Interviewer: A tryptophan sits among the helices of this site, on a dCTP pyrophosphatase from Planctomycetota. The target sequence is: MLRELFEKQAELNKRVGFDADKVRENMDLKESGEWLNNYLAAMSSEIEELRDCTYWKHWCKEAREGRRFEIHDLQNARVEVTDMLFFWISLCHCLGLTADDVYNLYQQKLGVNHSRQDNNYSMSEKTEDDNKTVNL

The starting binder is a nanobody: EVQLVESGGGLVQAGGSLRLSCAASGSTISKKFAGWYRQAPGKQRVVVASIPLFDMTWYSNSVKGRFTISRDNAKNTVYLQMNSLKPEDTAVYYCWLLVGATNFYWGQGTQVTVSS

Predicted starting complex, target first:
Amino acid sequence: MLRELFEKQAELNKRVGFDADKVRENMDLKESGEWLNNYLAAMSSEIEELRDCTYWKHWCKEAREGRRFEIHDLQNARVEVTDMLFFWISLCHCLGLTADDVYNLYQQKLGVNHSRQDNNYSMSEKTEDDNKTVNL
Amino acid sequence: EVQLVESGGGLVQAGGSLRLSCAASGSTISKKFAGWYRQAPGKQRVVVASIPLFDMTWYSNSVKGRFTISRDNAKNTVYLQMNSLKPEDTAVYYCWLLVGATNFYWGQGTQVTVSS
Repeated sequence: MLRELFEKQAELNKRVGFDADKVRENMDLKESGEWLNNYLAAMSSEIEELRDCTYWKHWCKEAREGRRFEIHDLQNARVEVTDMLFFWISLCHCLGLTADDVYNLYQQKLGVNHSRQDNNYSMSEKTEDDNKTVNL
Repeated sequence: EVQLVESGGGLVQAGGSLRLSCAASGSTISKKFAGWYRQAPGKQRVVVASIPLFDMTWYSNSVKGRFTISRDNAKNTVYLQMNSLKPEDTAVYYCWLLVGATNFYWGQGTQVTVSS
């Protein structure tokens, strides 16, 4: 299923001029970085749209009435969080990642966390070095 | 209702210039992906220019260096300046706007004809 979503997203992104196949063939770090930042900005916009589906503003009437953080538009909130997936997949494409690459990374990082728990790993030992042990 | 209205097309001799305009209503163009594609007779639509967020611009190789995309957020309008036009640029030009993650809108198009 994830592979199909990556394929559909790559097709959609060609309509705006971004070609994930070309990135995978020969990544230009500057051009890929430019697209990455544009999709990051789009993702940030969706995050704000999702937040606005709640009474997060402490000065609004509903928040003052004890309803702060209540979801007031559940249908739109579900759409907005789903829209974040479109942009998240686009970020992956900017970095030359496939659905299989992401699946493998997720599984490897999950295994590292399980090893930490099994060995009584402390939070004070958690570092960025764990990202260096994953194999892509 | 989101509407896009293209204008500025016409007949021009090779080597000439045209400026296309795309007036948007029902949505702002600020902080949205916008652009232009064209459809030549008997061919598929192809994207020729885009202006993603932060006014970074992208161009297809066929128009790079000759076409310039821009926007005026105050007028809610996207532009395509087309210089050094060639007969191969003859097409219907469509402005597009991406609202949200998946909602592409486009107008009726404007015809550009470049004679030798």

How do they meet?

Designer: That tryptophan is the target's Trp35, and the binder's Trp58 rests against it. The binder's CDR2 gathers around the target's Asn38, while CDR3 covers its Leu12, Val16 and Phe86. Numbering is sequential along each chain, with no antibody scheme. Every structure and binding outcome here comes from computation, not measurement.

Interviewer: What is the expected outcome of P52Y/M56Y/T102F?

Designer: Probably diminished binding, so the start remains the running best. In CDR2, Tyr52 adds a hydrogen bond to the target's Val16 backbone, and Tyr56 trades the target's Glu34 for Asn37. Phe102 in CDR3 keeps threonine's partners. But the binder's Phe33 loses Val16 and Leu53 loses its backbone bond to Asn38, so the added bulk may displace neighbours.

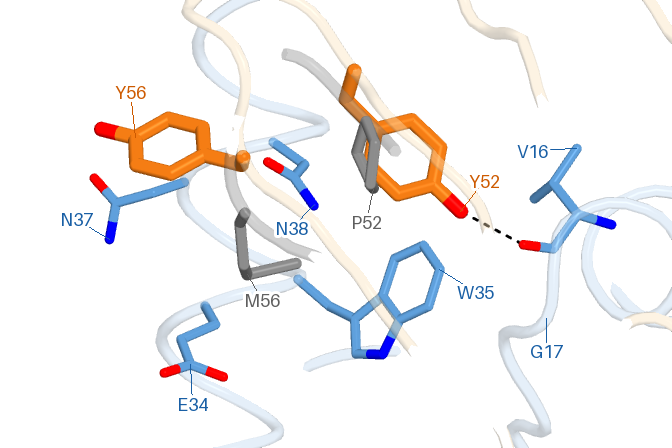
P52Y and M56Y near the target's Val16, Glu34, Asn37 and Asn38, with old side chains gray, new ones orange and target residues blue. Throughout, dashed lines are the polar contacts of just the one model drawn; a bond that most other predictions lack is treated as absent in the text.

Interviewer: How would you classify the effect of L53F/T102D on binding?

Designer: Increased, by prediction, and this becomes the running best. Phe53 keeps leucine's contacts with the target's Asn38, Ala41 and Ala42 and extends to Ser45. Asp102 gives up the target's Leu12 and sits near Asp83, a like charge. The larger ring lying over small helix residues is the easier explanation, but neither substitution is isolated.

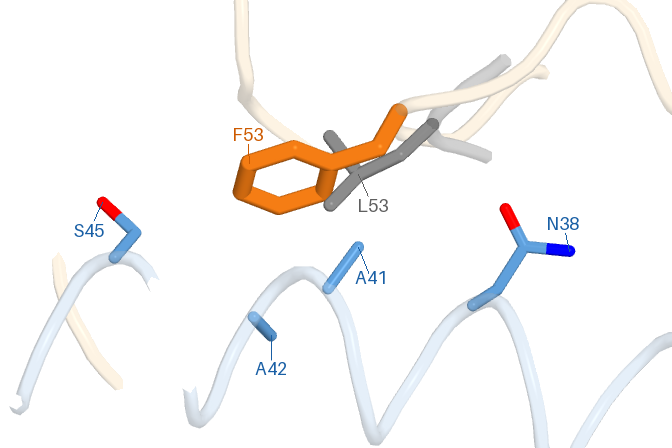
L53F beside the target's Asn38, Ala41, Ala42 and Ser45.

Interviewer: Is F33L good or bad news for binding?

Designer: Very bad news in the prediction. The binder's Phe33, in CDR1, packs against the target's Val16, Asn38 and Tyr39, and with leucine no reliable pose emerges. Leucine is still hydrophobic, so the ring's size and flat shape probably matter.

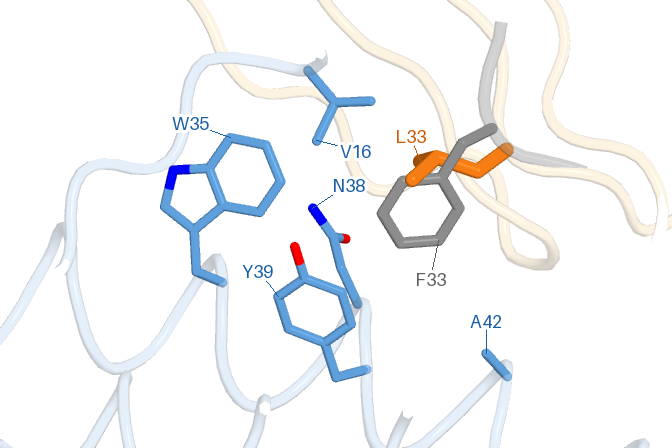
F33L among the target's Val16, Trp35, Asn38 and Tyr39.

Interviewer: What happens to binding with M56F?

Designer: It likely goes up, and this mutant becomes the running best. Methionine touches the target's Glu34 and Asn38, and phenylalanine keeps both while adding Trp35. Packing a rigid ring against that tryptophan plausibly explains the gain.

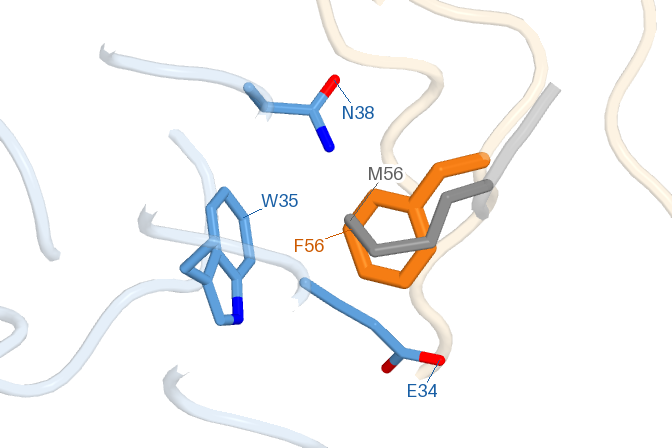
M56F beside the target's Glu34, Trp35 and Asn38.

Interviewer: Is F33L/L98F/F104Y worth pursuing?

Designer: No, it is predicted to bind far worse, with no dependable pose. In CDR3, Leu98 only grazes the target's Val16, while Phe104 covers Leu12, Arg15 and Val16. F33L already has this effect alone, so we learn little about the other substitutions.

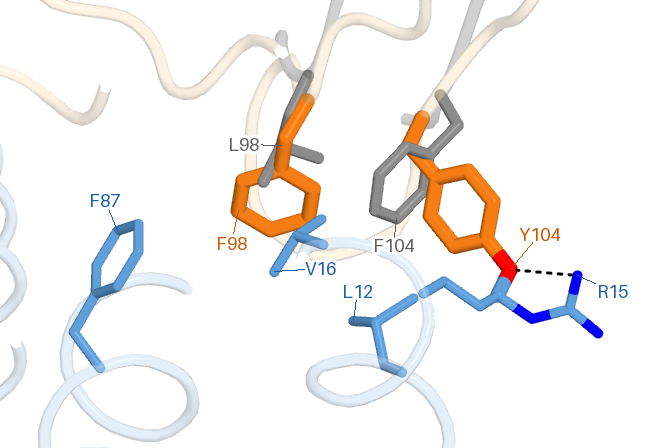
F104Y and L98F near the target's Leu12, Arg15, Val16 and Phe87.

Interviewer: What do you expect from S50G/F54L/F56M?

Designer: Probably weaker binding. Glycine lacks the hydroxyl with which the binder's Ser50 bonds to the target's Val16 backbone, although Trp58 picks up a bond there. Leu54 preserves phenylalanine's contacts, but Met56 holds only the target's Glu34, losing Trp35 and Asn38. Changes at 50 and 56 look the likelier costs.

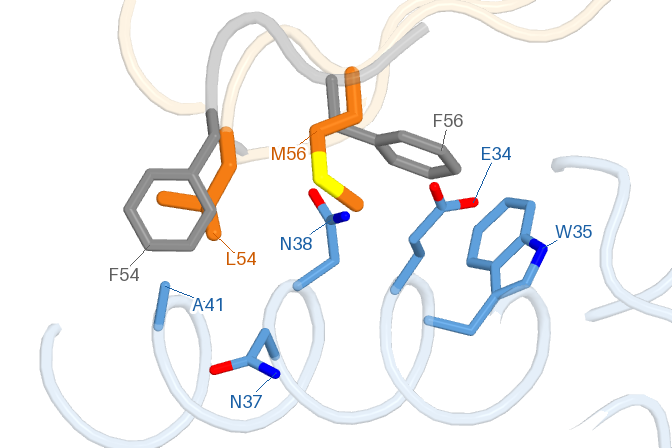
F54L and F56M beside the target's Glu34, Trp35, Asn37, Asn38 and Ala41.

Interviewer: Does P52F/F53I/G100K increase binding, decrease it or leave it unchanged?

Designer: The predicted decrease is large. Lys100 in CDR3 gains salt bridges to the target's Glu49 and Glu80, and Phe52 keeps proline's partners. However, Ile53 loses the target's Ser45 and the backbone bond to Asn38, while the binder's Phe56 leaves Glu34 and Trp35. The new charge pairs apparently cannot make up for a loosened CDR2.

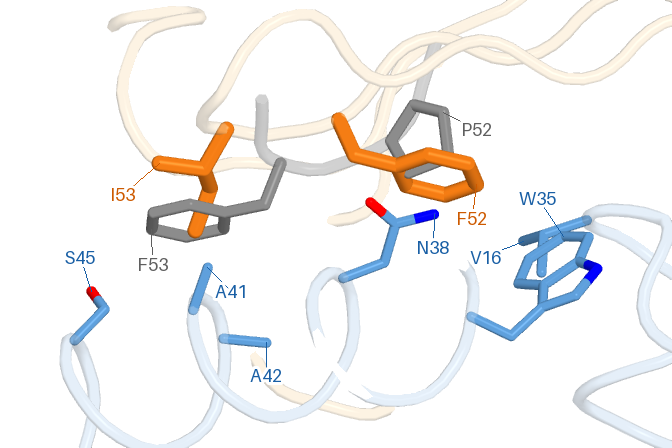
F53I and P52F near the target's Trp35, Asn38, Ala41, Ala42 and Ser45.

Interviewer: What kind of news is F54K/F56N/F104S?

Designer: Bad news: modelled binding is far worse, with no convincing placement. The binder swaps rings for polar side chains, at 54 and 56 against the target's Asn38 helix and at 104 against Leu12 and Val16. Lost hydrophobic packing is a reasonable inference, but I cannot single out one position.

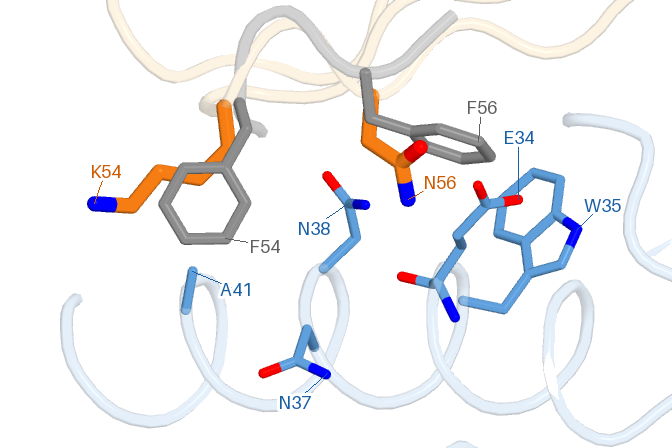
F54K and F56N, laid onto the earlier design's pose, near the target's Glu34, Trp35, Asn37, Asn38 and Ala41.

Interviewer: Where does binding go with P52R/F56D/W96Y?

Designer: Likely up, and this is the new running best. Arg52 keeps proline's packing on the target's Trp35 and Asn38 and adds a salt bridge to Glu34. Asp56 replaces ring packing with a hydrogen bond to Asn38, and Tyr96 in CDR3 stays on Val16. The binder's Phe33 now reaches Trp35, and its framework Tyr37 and Trp106 meet the target's Arg15. These gains seem to outweigh Phe53 leaving Ser45 and Phe54 losing a backbone bond to Asn38.

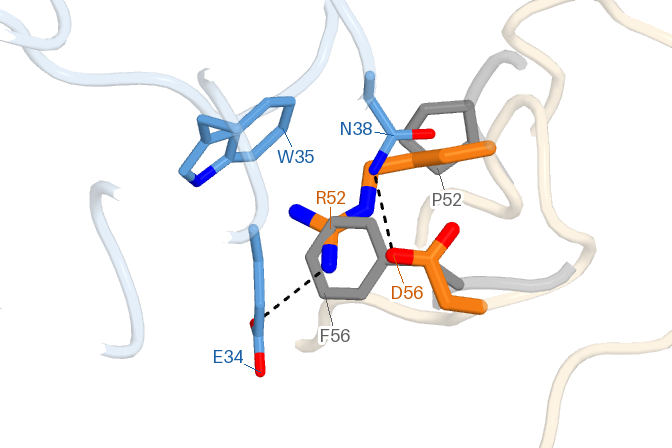
P52R and F56D beside the target's Glu34, Trp35 and Asn38.

Interviewer: Is D56T worth keeping?

Designer: No, its computed binding is worse. Threonine still hydrogen bonds to the target's Asn38, though the binder's Phe33 slips off Trp35. Aspartate might help position the neighbouring Arg52, but the contacts do not settle the reason.

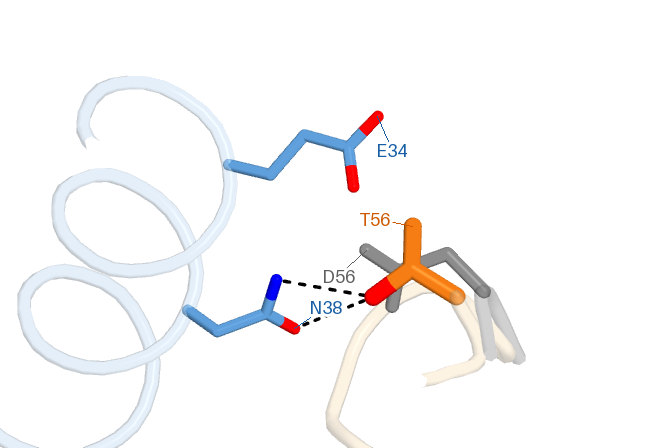
D56T near the target's Glu34 and Asn38.

Interviewer: What is the expected outcome of R52P?

Designer: Probably much diminished binding. Proline retains only the target's Asn38, losing the Glu34 salt bridge and Trp35 packing, and the binder's Trp106 leaves Arg15. This reversal isolates arginine's value in the current design. Its long chain can lie against tryptophan while its charged tip reaches glutamate.

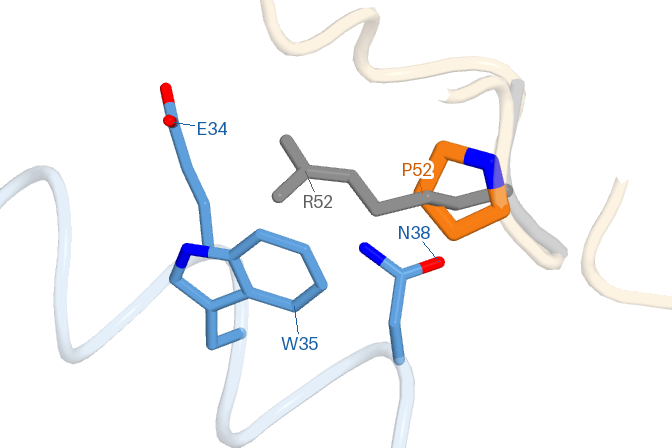
R52P beside the target's Glu34, Trp35 and Asn38.

Interviewer: How would you classify R52K/F54I/D56N?

Designer: As a predicted decrease in binding. Lys52 packs on the target's Trp35 and Asn38 but makes no salt bridge, Ile54 loses Ala41, and Asn56 moves its hydrogen bond from Asn38 to the Glu34 backbone. Any of these could contribute, and a positive charge at 52 evidently does not guarantee the bridge.

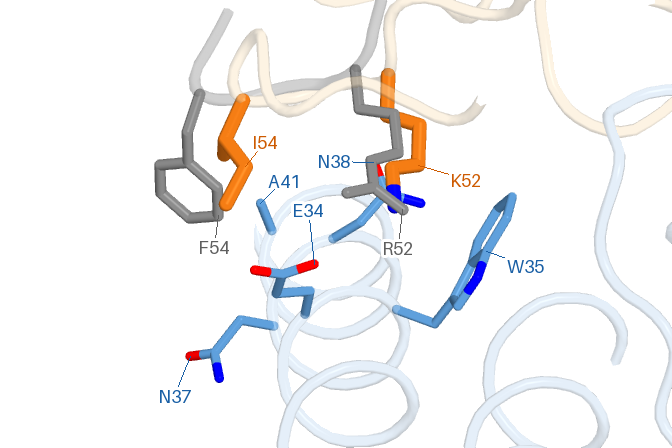
F54I and R52K near the target's Glu34, Trp35, Asn37, Asn38 and Ala41.

Interviewer: Is S50I/D56E/F104V good news or bad?

Designer: Bad, with far worse predicted binding and no trustworthy pose. Isoleucine cannot make Ser50's hydrogen bond to the target's Val16, glutamate lengthens the side chain that bonds to Asn38, and valine offers less surface to Leu12, Arg15 and Val16. Without a pose, these remain possible causes.

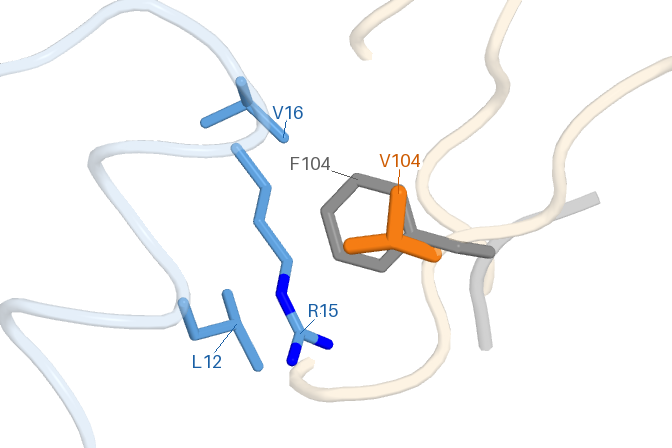
F104V beside the target's Leu12, Arg15 and Val16.

Interviewer: What happens with F33L/R52S/F104D?

Designer: Binding likely falls sharply, and the model cannot place the binder with confidence. The mutant removes Phe33 and Arg52, each costly to replace alone, and puts a charge where Phe104 covers the target's hydrophobic Leu12 and Val16.

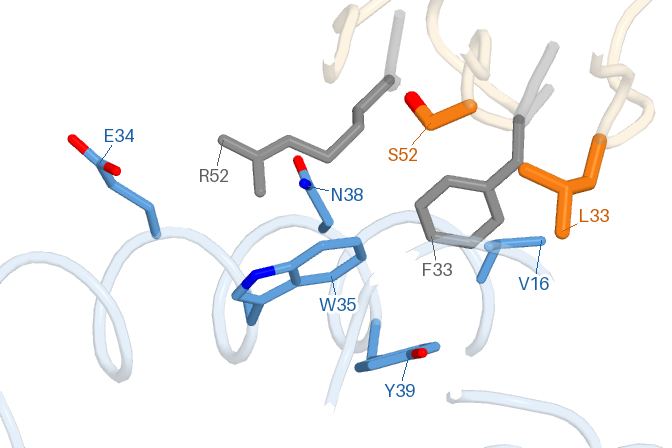
F33L and R52S near the target's Val16, Glu34, Trp35, Asn38 and Tyr39.

Interviewer: Is R52F/Y96W/D102T worth pursuing?

Designer: No, it is expected to bind worse. Phe52 packs on the target's Trp35 and Asn38 but cannot pair with Glu34, and the binder's Phe53 loses its backbone bond to Asn38. Trp96 stays on Val16, while Thr102 regains Leu12 and removes the like charge near Asp83. The missing salt bridge is my main suspect.

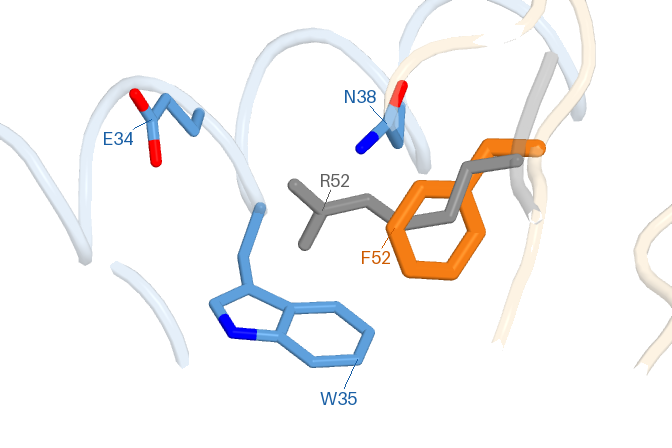
R52F beside the target's Glu34, Trp35 and Asn38.

Interviewer: What do you expect of S50N/D102N?

Designer: Probably reduced binding. Asn50 keeps the bond to the target's Val16 backbone, and Asn102 removes the like charge and touches Leu12. Yet the binder's Phe33 loses Val16, and its Tyr37 loses packing on Arg15. Asparagine may be too large at 50, though this pair cannot establish that.

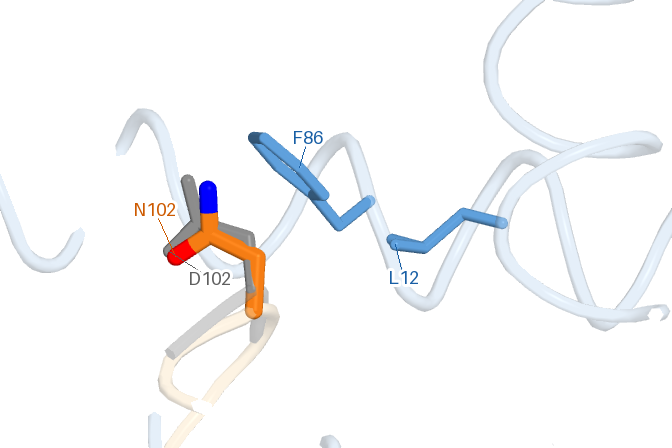
D102N near the target's Leu12 and Phe86.

Interviewer: Which way does F53S/F54L/L98F move binding?

Designer: Far down, in the prediction. Ser53 adds hydrogen bonds to the target's Asn38 but abandons Ala41 and Ala42, while Leu54 keeps phenylalanine's partners. Phe98 reaches the target's Leu12 and Val16 as the binder's Phe104 loses both, suggesting competition for that surface. The binder's Asp56 also ends up near the like charge of Glu34.

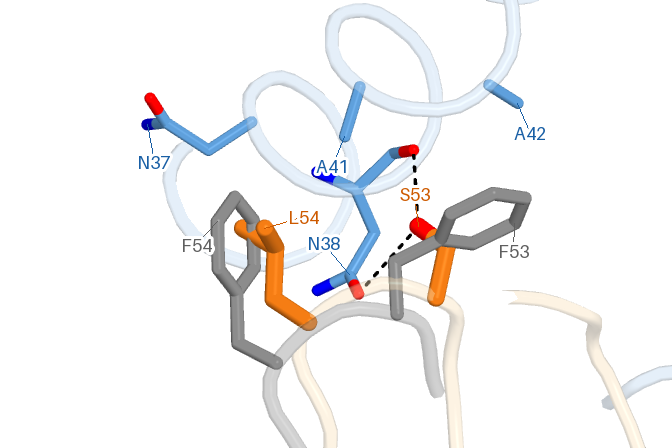
F54L and F53S beside the target's Asn37, Asn38, Ala41 and Ala42.

Interviewer: Which design is best overall?

Designer: The one carrying P52R/L53F/M56D/W96Y/T102D. It is predicted to bind far better than the start, with a confidently modelled interface. Its sequence is: EVQLVESGGGLVQAGGSLRLSCAASGSTISKKFAGWYRQAPGKQRVVVASIRFFDDTWYSNSVKGRFTISRDNAKNTVYLQMNSLKPEDTAVYYCYLLVGADNFYWGQGTQVTVSS

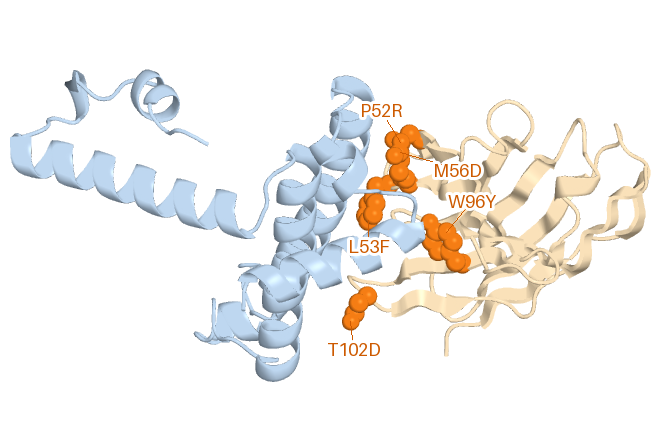
The final complex, with the target pale blue, the binder pale orange and side chains that differ from the start as orange spheres.

Interviewer: What does this target want from a binder?

Designer: The predictions favor an aromatic ring at binder position 33, between the target's Val16, Trp35 and Tyr39, and arginine at 52 to pair with Glu34 while packing on Trp35. Those have the clearest support. At 56, phenylalanine beats methionine beside Pro52, and aspartate beats threonine beside Arg52.

With evidence only from combined substitutions, they favor a small hydrogen bond donor at 50 for the target's Val16 backbone, phenylalanines at 53 and 54 along the helix bearing Asn38 and Ala41, and phenylalanine at 104 over Leu12 and Val16. Asp102 is tolerated despite the target's nearby Asp83. They argue against shrinking the rings at 33, 53 or 104, crowding 104 with a ring at 98, or gaining polar contacts at the expense of that packing.